# Variants of a minibinder against a phosphomevalonate dehydratase small subunit-like domain

The surface covered by the binder was mostly helical and largely hydrophobic, a patch of aliphatic and aromatic side chains broken by a few hydroxyls and charges. It belonged to a phosphomevalonate dehydratase small subunit-like domain-containing protein from Bacillota, and the 92-residue minibinder laid two helices across it. All structures and binding changes described here are computational predictions, not experimental observations.

Target sequence: MEKITVKCKTAVYGNVRAELLWANEPMSFWGTVDPRSGVIRDNRHSLYQKNMSGKVLAFTTPKGSSGTGLIILEQIRIGCAPAAIINLRSDPVVLTGPIIAKRFYNVDIPVVNISEEDYAKLEGAKEVEFFADRDEIHVYY

Starting binder: GPPWEPALQVQRLQLRILLRELKIVVRYKVRQLRKAGNKKAKDVVMDIFNDVMAQLREYFLASAKAHGIPKDVANREIDKVKARVEAVIRSQ

A model of the two together, with the target as the first chain:
């Protein structure tokens, strides 16, 4: 299995390795994801009908200016949240769930930001690994 | 109004969602700790909440700065959420 190492800025640390769901587009927090299942329900999104539960979810940025409908925290309570998140930059709405999960539920959901150049390299990758003790991810093809 | 007013309204919406979710999780955690026999459940949850809120404040302030919202305006909005969740914890 071929591997590359990508430097990242880490917003939430954790040791995770899981299957990658990669999108070369923004993701909307409102109306896109069923919090009870982790299924992406927006038929215009490239990940339509994919299930993010237990997987690494990668998208470029939050879509639009809407902060409504962030469901990650509800997914964490239910047990269908993504295993980790990769994007170019995070906003407070994306980060609230993982930050709360670490302290209130003792669950790590890593959140990292990477460069646009490195983000493009994730296309076709199978799994990504995150670390609690360093600012890098390992990408497996 | 000021040019940053639309961005402030987006931030206020984000903070209203955060407030709703924080109320749920702090009530849950107090109950969980009490069920486990912890006699200091409110104090434990308050400490955890303060640490979490400090971290979230950093992210909200960075977002506010990126959108031209004055720091004092952003801090006032964040303080409202902090105070409301503190009151919920104390009322448990």
């Amino acid at each position: 299995m071929e591997k590359i190492t990508v430097k990242c800025k880490t917003a939430v640390y954790g040791n995770v390795r899981a299957e990658l769901l990669w999108a070369n587009e923004p993701m909307s927090f409102w109306g896109t994801v069923d919090p009870r299942s982790g299924v992406i329900r927006d038929n215009r999104h490239s990940l339509y009908q994919k299930n993010m539960s237990g997987k690494v979810l990668a998208f470029t940025t939050p879509k639009g200016s809407s902060g409504t409908g962030l469901i990650i925290l509800e997914q964490i309570r239910i047990g269908c949240a993504p295993a980790a998140i990769i994007n170019l930059r995070s906003d407070p709405v994306v980060l609230t769930g993982p930050i709360i999960a670490k302290r209130f539920y003792n669950v790590d959901i890593p959140v990292v930001n990477i460069s646009e150049e490195d983000y493009a390299k994730l296309e076709g990758a199978k799994e990504v690994e995150f670390f609690a003790d360093r600012d890098e991810i390992h990408v497996y093809y | 109004g000021p040019p940053w007013e639309p961005a402030l309204q987006v931030q206020r919406l984000q903070l209203r969602i955060l407030l709703r979710e924080l109320k749920i999780v702090v009530r849950y955690k107090v109950r969980q700790l009490r069920k486990a026999g912890n006699k200091k459940a409110k104090d434990v949850v308050m400490d955890i909440f303060n640490d979490v809120m400090a971290q979230l404040r950093e992210y909200f302030l960075a977002s506010a700065k990126a959108h031209g919202i004055p720091k004092d305006v952003a801090n006032r909005e964040i303080d409202k959420v902090k105070a409301r969740v503190e009151a919920v914890i104390r009322s448990q």

Each variant was made from the current lead, initially the starting binder, and compared with it. All mutations were in the binder.

1. Gln55, which lay on helix 2 against target Ile99, was changed to Trp. This variant was predicted to bind less strongly. The indole kept the Ile99 contact and also reached target Lys102, so lost packing was not the explanation; a bulky ring may simply have suited the site poorly.

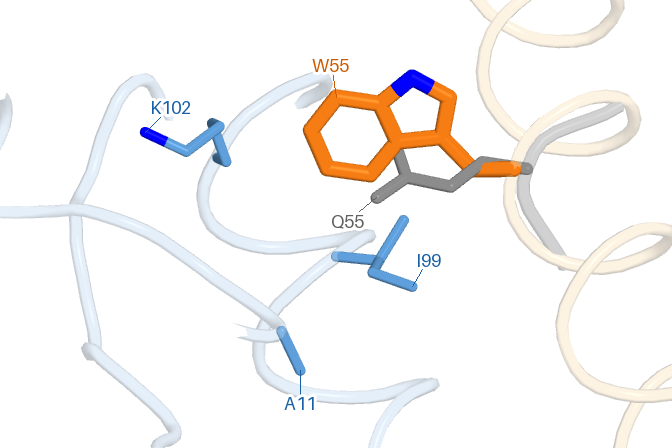
Gln55 to Trp, with the old side chain gray, the new one orange, and target Ala11, Ile99 and Lys102 blue. Each close-up shows one of several predicted models, with close polar atoms joined by dashes; the text follows the consensus of the predictions, so the two can differ.

2. Leu22 to Gln altered a helix 1 residue resting on target Ile100. The variant was predicted to perform on par with the current lead, which was retained. Glutamine still touched Ile100, perhaps because it is close to leucine in size, and binder Tyr59 picked up target Ser90.

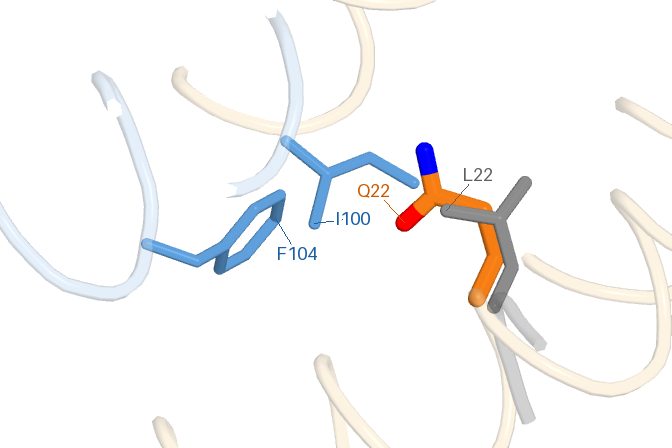
Leu22 to Gln beside target Ile100 and Phe104.

3. Leu13 to Ile was paired with Leu22 to Arg, both on helix 1. Leu13 had no consistent partner, while Leu22 met target Ile100. The pair seemed to diminish predicted affinity sharply. The binder could not be placed reliably, leaving no contacts to interpret. A charge forced against hydrophobic surface was a plausible cause, but neither mutation was tested alone.

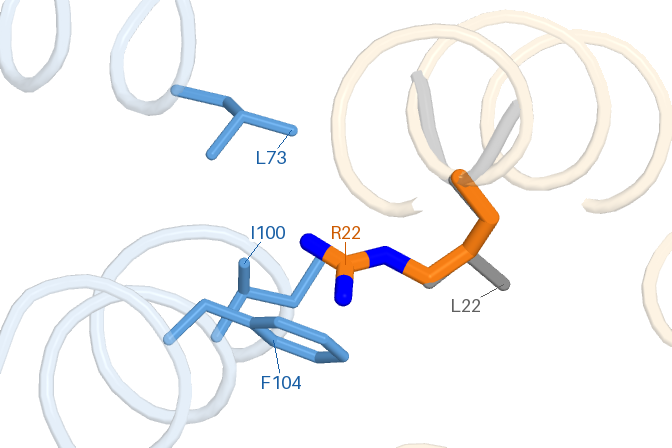
Leu22 to Arg, with the variant superimposed on the earlier design's pose, near target Leu73, Ile100 and Phe104.

4. Gln55 to Glu put an acid in place of the amide next to target Ile99. This form was computed to perform about as well as the current lead and was not kept. Glutamate, nearly identical in shape, preserved the contact, while binder Leu13 settled against target Ser66.

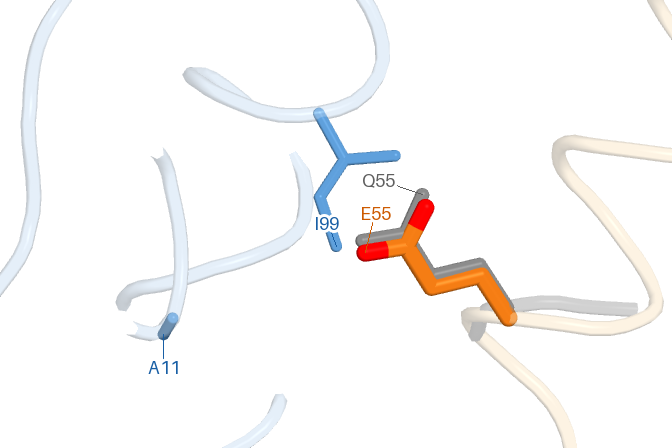
Gln55 to Glu with target Ala11 and Ile99.

5. Gln55 to Glu was next combined with Ser63 to Asp, at helix 2 positions touching target Ile99 and Pro92, respectively. Predicted recognition of the target was about equal to that of the current lead. Both contacts survived, and Glu55 formed a salt bridge with target Arg103 that brought no evident benefit. Neither mutation was carried forward.

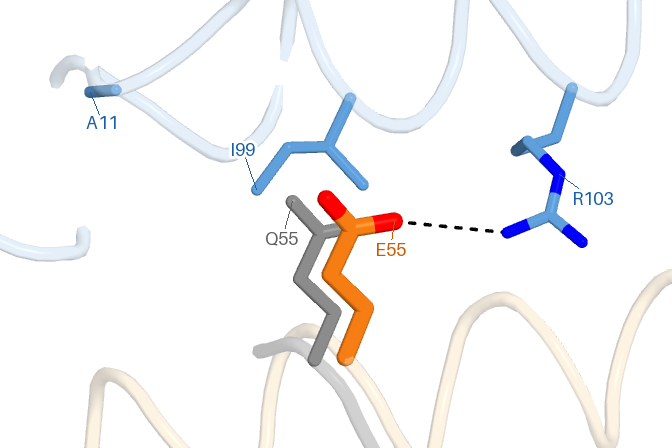
Gln55 to Glu in the double variant, with target Ala11, Ile99 and Arg103.

6. Tyr28 to His changed a helix 1 ring that leaned on target Tyr105. Computed affinity turned out higher, and this variant became the current lead. His28 made no persistent contact with the target. Binder Leu13 gained target Ser66, but that had also happened in variant 4 without benefit, so the contacts did not explain the improvement.

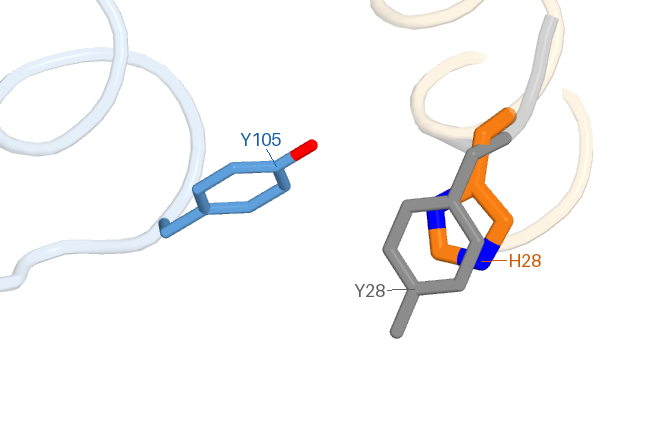
Tyr28 to His next to target Tyr105.

7. Leu13, now lying against target Ser66, was changed to Phe. The variant was predicted to bind about as strongly as the current lead and was set aside. Phenylalanine met the same serine, a small polar partner that presumably had little to offer a larger hydrophobe.

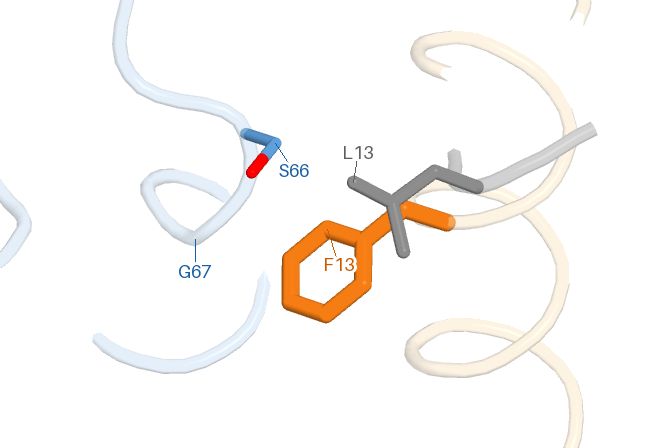
Leu13 to Phe near target Ser66 and Gly67.

8. Ile48 to Pro and Val52 to Asn were made together on helix 2. Both original residues touched target Arg103 and Phe104, and Val52 also reached target Ile99. The variant was predicted to perform far worse than the current lead. The Arg103 and Phe104 contacts remained, but position 52 lost Ile99. Proline may have strained the helix, and asparagine may have been costly to bury; their effects could not be separated.

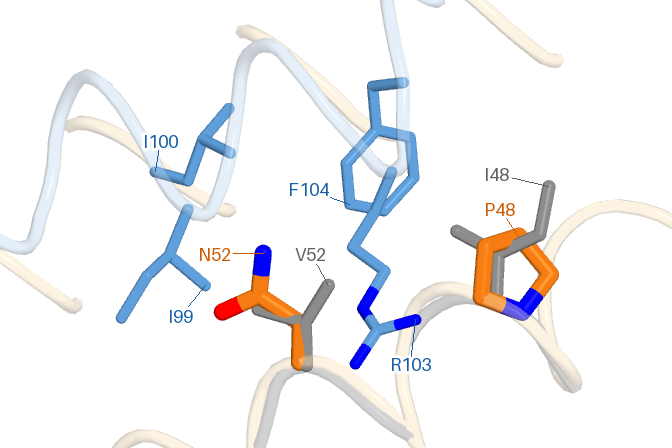
Ile48 to Pro and Val52 to Asn, with target Ile99, Ile100, Arg103 and Phe104.

9. Lys29 to Glu came with Phe60 to Gly. On helix 1, Lys29 lay along target Phe104 and hydrogen-bonded to its backbone; on helix 2, Phe60 covered target Pro92. Together the mutations seemed to reduce modelled affinity greatly. Glu29 still touched Phe104 but lacked the hydrogen bond, and Gly60 only grazed Pro92. Either loss could have mattered, as could glycine's weak helix propensity.

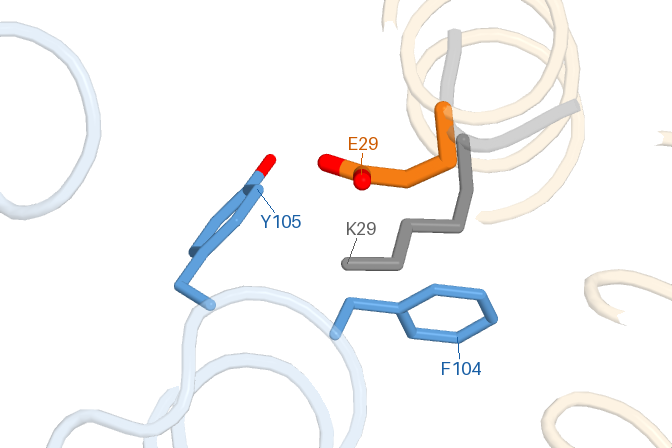
Lys29 to Glu beside target Phe104 and Tyr105.

10. Leu56 to Lys altered a helix 2 residue seated on target Thr96 and Ile99. This form performed far worse than the current lead in the prediction. Lysine hydrogen-bonded to Thr96 and the backbone of target Pro92, but the leucine's packing was gone. The new bonds probably could not repay the cost of burying a charge.

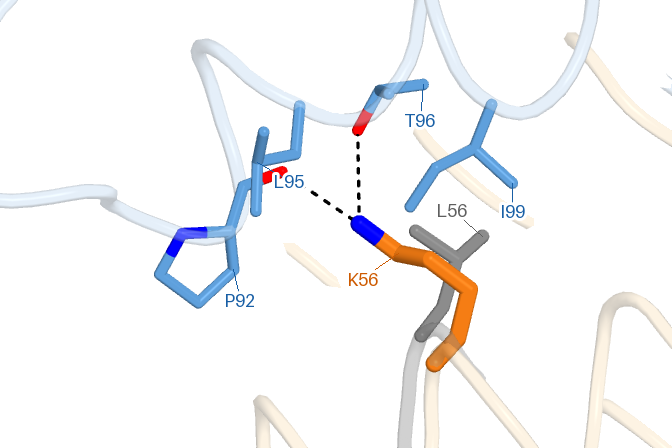
Leu56 to Lys among target Pro92, Leu95, Thr96 and Ile99.

11. Ile17 to His and Arg20 to Ile were combined on helix 1, where Ile17 touched target Leu70 and Arg20 had no regular partner. Predicted recognition of the target improved, and both mutations joined His28 in the current lead. His17 kept Leu70, packed against target Ser66 and Gly67, and hydrogen-bonded to their backbone, while Ile20 made no lasting contact here. That pointed toward the histidine, although no variant isolated it.

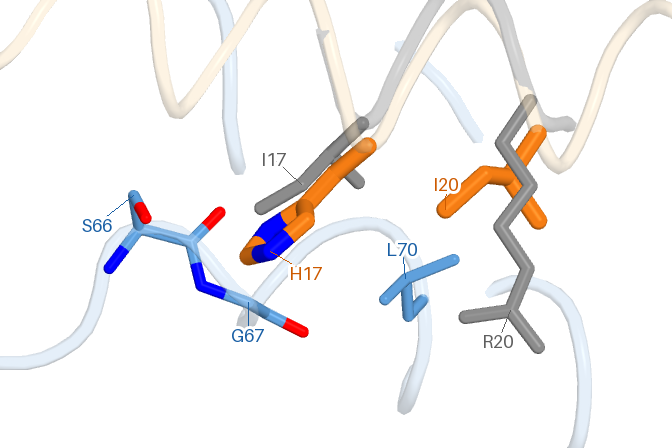
Ile17 to His and Arg20 to Ile, with target Ser66, Gly67 and Leu70.

12. Leu56 to Phe was paired with Tyr59 to Met on helix 2. Leu56 contacted target Thr96 and Ile99, and Tyr59 target Ser90, Leu95 and Ile99. Computed affinity came out essentially unchanged, so the current lead stood. Phe56 added target Ile100, while Met59 exchanged Ser90 for target Pro92. The region apparently accepted other hydrophobes, though opposing effects might have cancelled.

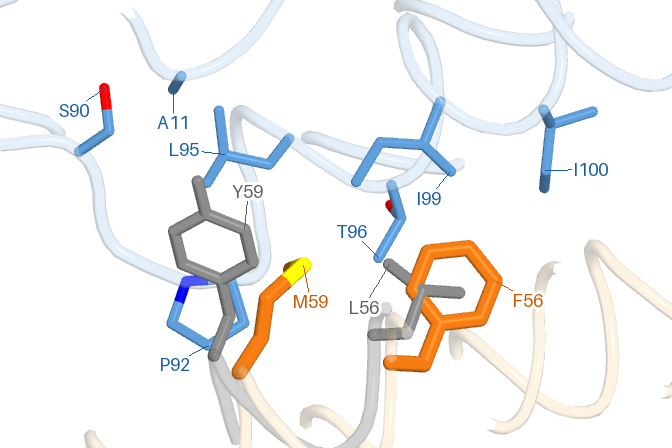
Leu56 to Phe and Tyr59 to Met, with target Ser90, Pro92, Leu95, Thr96, Ile99 and Ile100.

13. Val45, a helix 2 residue that only brushed target Phe104, was changed to Ala. The variant was computed to bind with similar strength and was not adopted. Alanine made no consistent contact, suggesting that the valine's marginal one had contributed little.

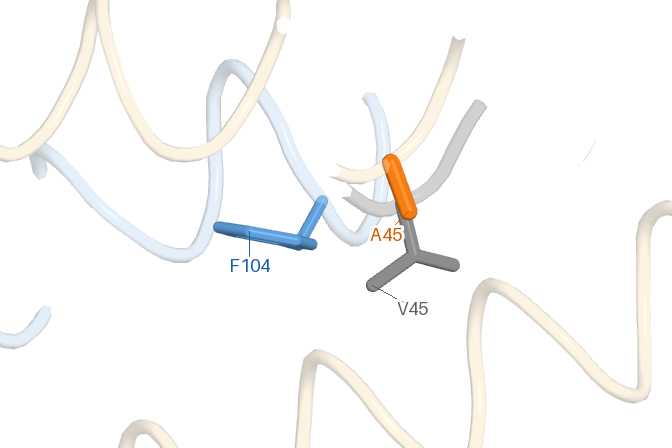
Val45 to Ala near target Phe104.

14. Leu13 to Glu placed a charge at the position adjoining target Ser66. The variant was predicted to perform on par with the current lead, which stayed in place. Glutamate scarcely reached the serine. Taken with variant 7, this suggested a tolerant position on the rim.

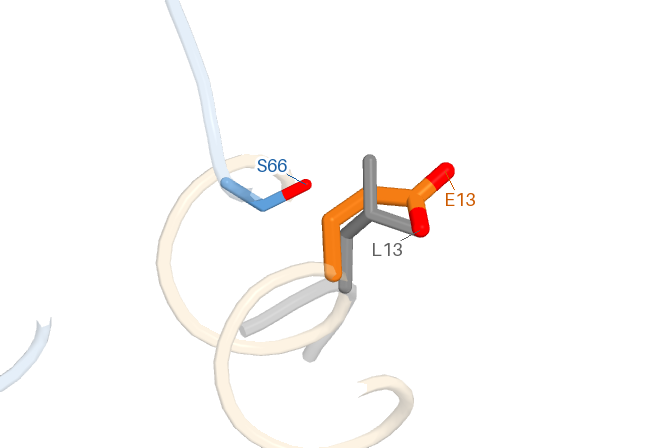
Leu13 to Glu beside target Ser66.

15. Val52 to Leu lengthened a side chain nestled against target Arg103 and Phe104. The mutation seemed to diminish predicted affinity. Leucine additionally reached target Ile99 and Ile100, and binder Gln55 hydrogen-bonded to Arg103, but binder Asp51 lost both its packing and its salt bridge with that arginine. The extra bulk probably disturbed an arrangement worth more than the added contacts.

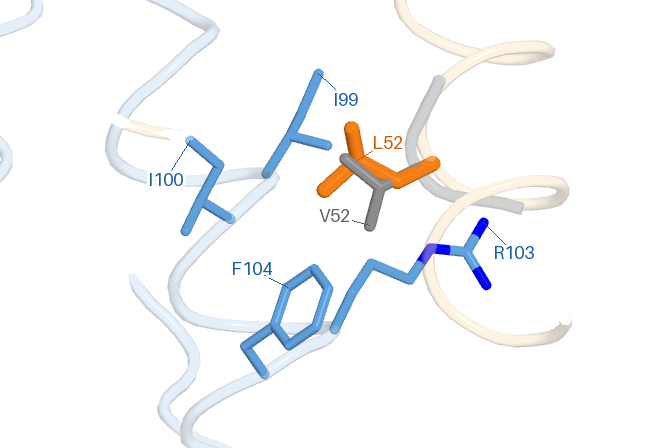
Val52 to Leu among target Ile99, Ile100, Arg103 and Phe104.

16. Tyr59 to Val replaced the ring spanning target Ser90, Leu95 and Ile99. This form was computed to perform better than the current lead and succeeded it. Valine sat on target Pro92 and Leu95, and binder Val52 gained target Ile100. Methionine had also reached Pro92 in variant 12 with no net gain, so valine's compactness may have been what mattered, letting helix 2 seat more closely.

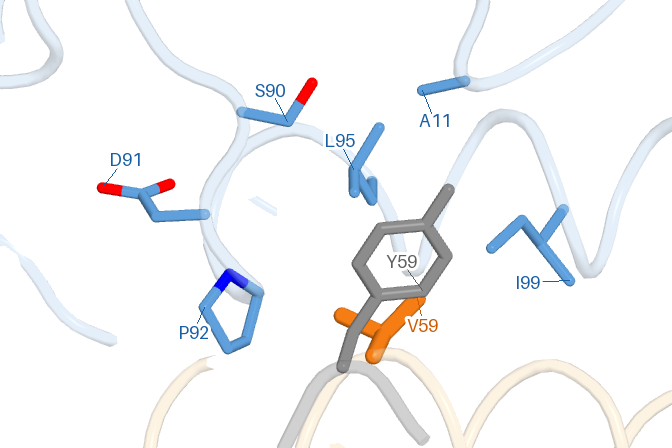
Tyr59 to Val with target Ser90, Pro92, Leu95 and Ile99.

17. Glu21 on helix 1 was changed to Met. The glutamate lay against target Gly69, Leu70 and Leu73, hydrogen-bonding to the Leu70 backbone and to target Thr96. Modelled recognition was about equal to that of the current lead, and Glu21 stayed. Methionine lost both bonds but extended the packing to Thr96 and target Ile100, apparently an even exchange.

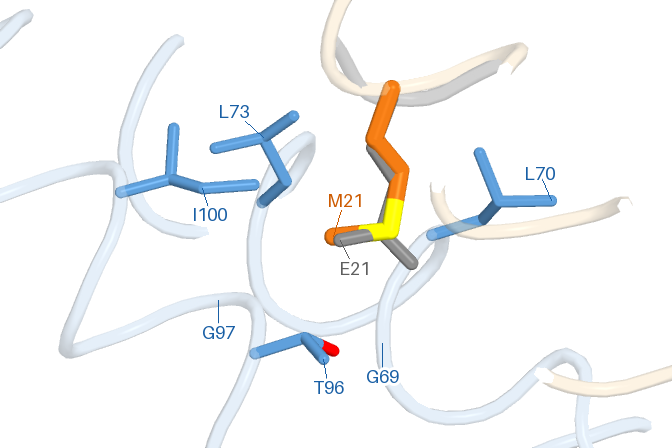
Glu21 to Met among target Gly69, Leu70, Leu73, Thr96 and Ile100.

18. Phe49 to Met altered a helix 2 residue in glancing contact with target Phe104. Predicted affinity turned out much the same, and the mutation was not retained. Methionine also just skimmed the ring, as would suit a peripheral position.

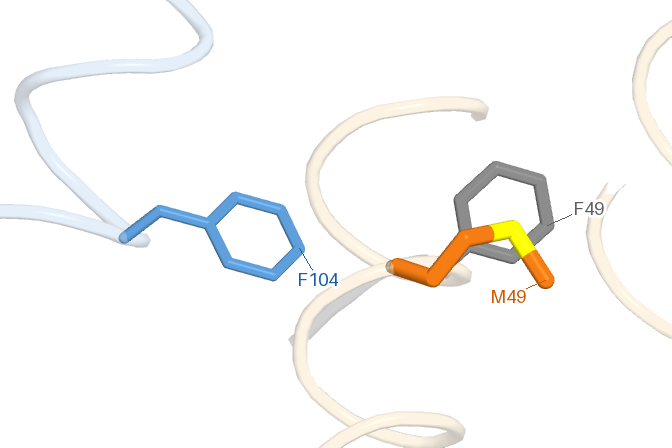
Phe49 to Met near target Phe104.

The best design overall was variant 16, which carried Ile17 to His, Arg20 to Ile, Tyr28 to His and Tyr59 to Val. It was predicted to bind far better than the starting binder, with a confidently modelled interface.

Final binder: GPPWEPALQVQRLQLRHLLIELKIVVRHKVRQLRKAGNKKAKDVVMDIFNDVMAQLREVFLASAKAHGIPKDVANREIDKVKARVEAVIRSQ

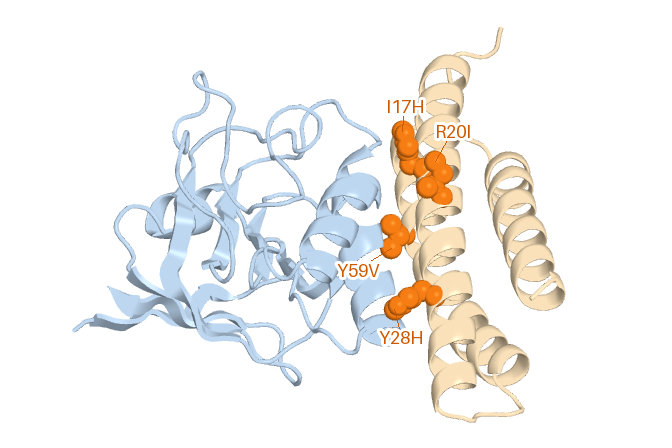
The whole final complex, with the target pale blue, the binder pale orange and the side chains that differ from the start as orange spheres.

The predictions favored a hydrophobic binder face over the target stretch from Pro92 to Tyr105. From helix 1, binder Leu18, Leu22, Val25 and Val26 covered target Thr96, Ile100, Phe104 and Tyr105. From helix 2, binder Ile48 and Val52 met target Arg103 and Phe104, while binder Leu56, Val59 and Phe60 covered target Pro92, Leu95, Thr96 and Ile99. Fit appeared to count for more than bulk: valine was preferred to leucine at binder position 52 and to tyrosine at 59, glutamine to tryptophan at 55, and histidine to tyrosine at 28.

Polar side chains were favored where they had suitable partners. Binder His17, introduced together with Ile20, hydrogen-bonded to target Ser66, and both binder residues touched target Leu70 in the final model. Binder Asp51 paired with target Arg103. Binder position 21 accepted either a hydrogen-bonding glutamate or a well-packed methionine, and positions 13, 45 and 49 tolerated the single mutations tried.

The predictions argued against lysine at binder position 56 and against extra bulk at 52 or 55. With less certainty, because the mutations came in pairs, they also disfavored arginine at 22 (where neutral glutamine was tolerated), an acid at 29, proline at 48, asparagine at 52 and glycine in place of the ring at 60.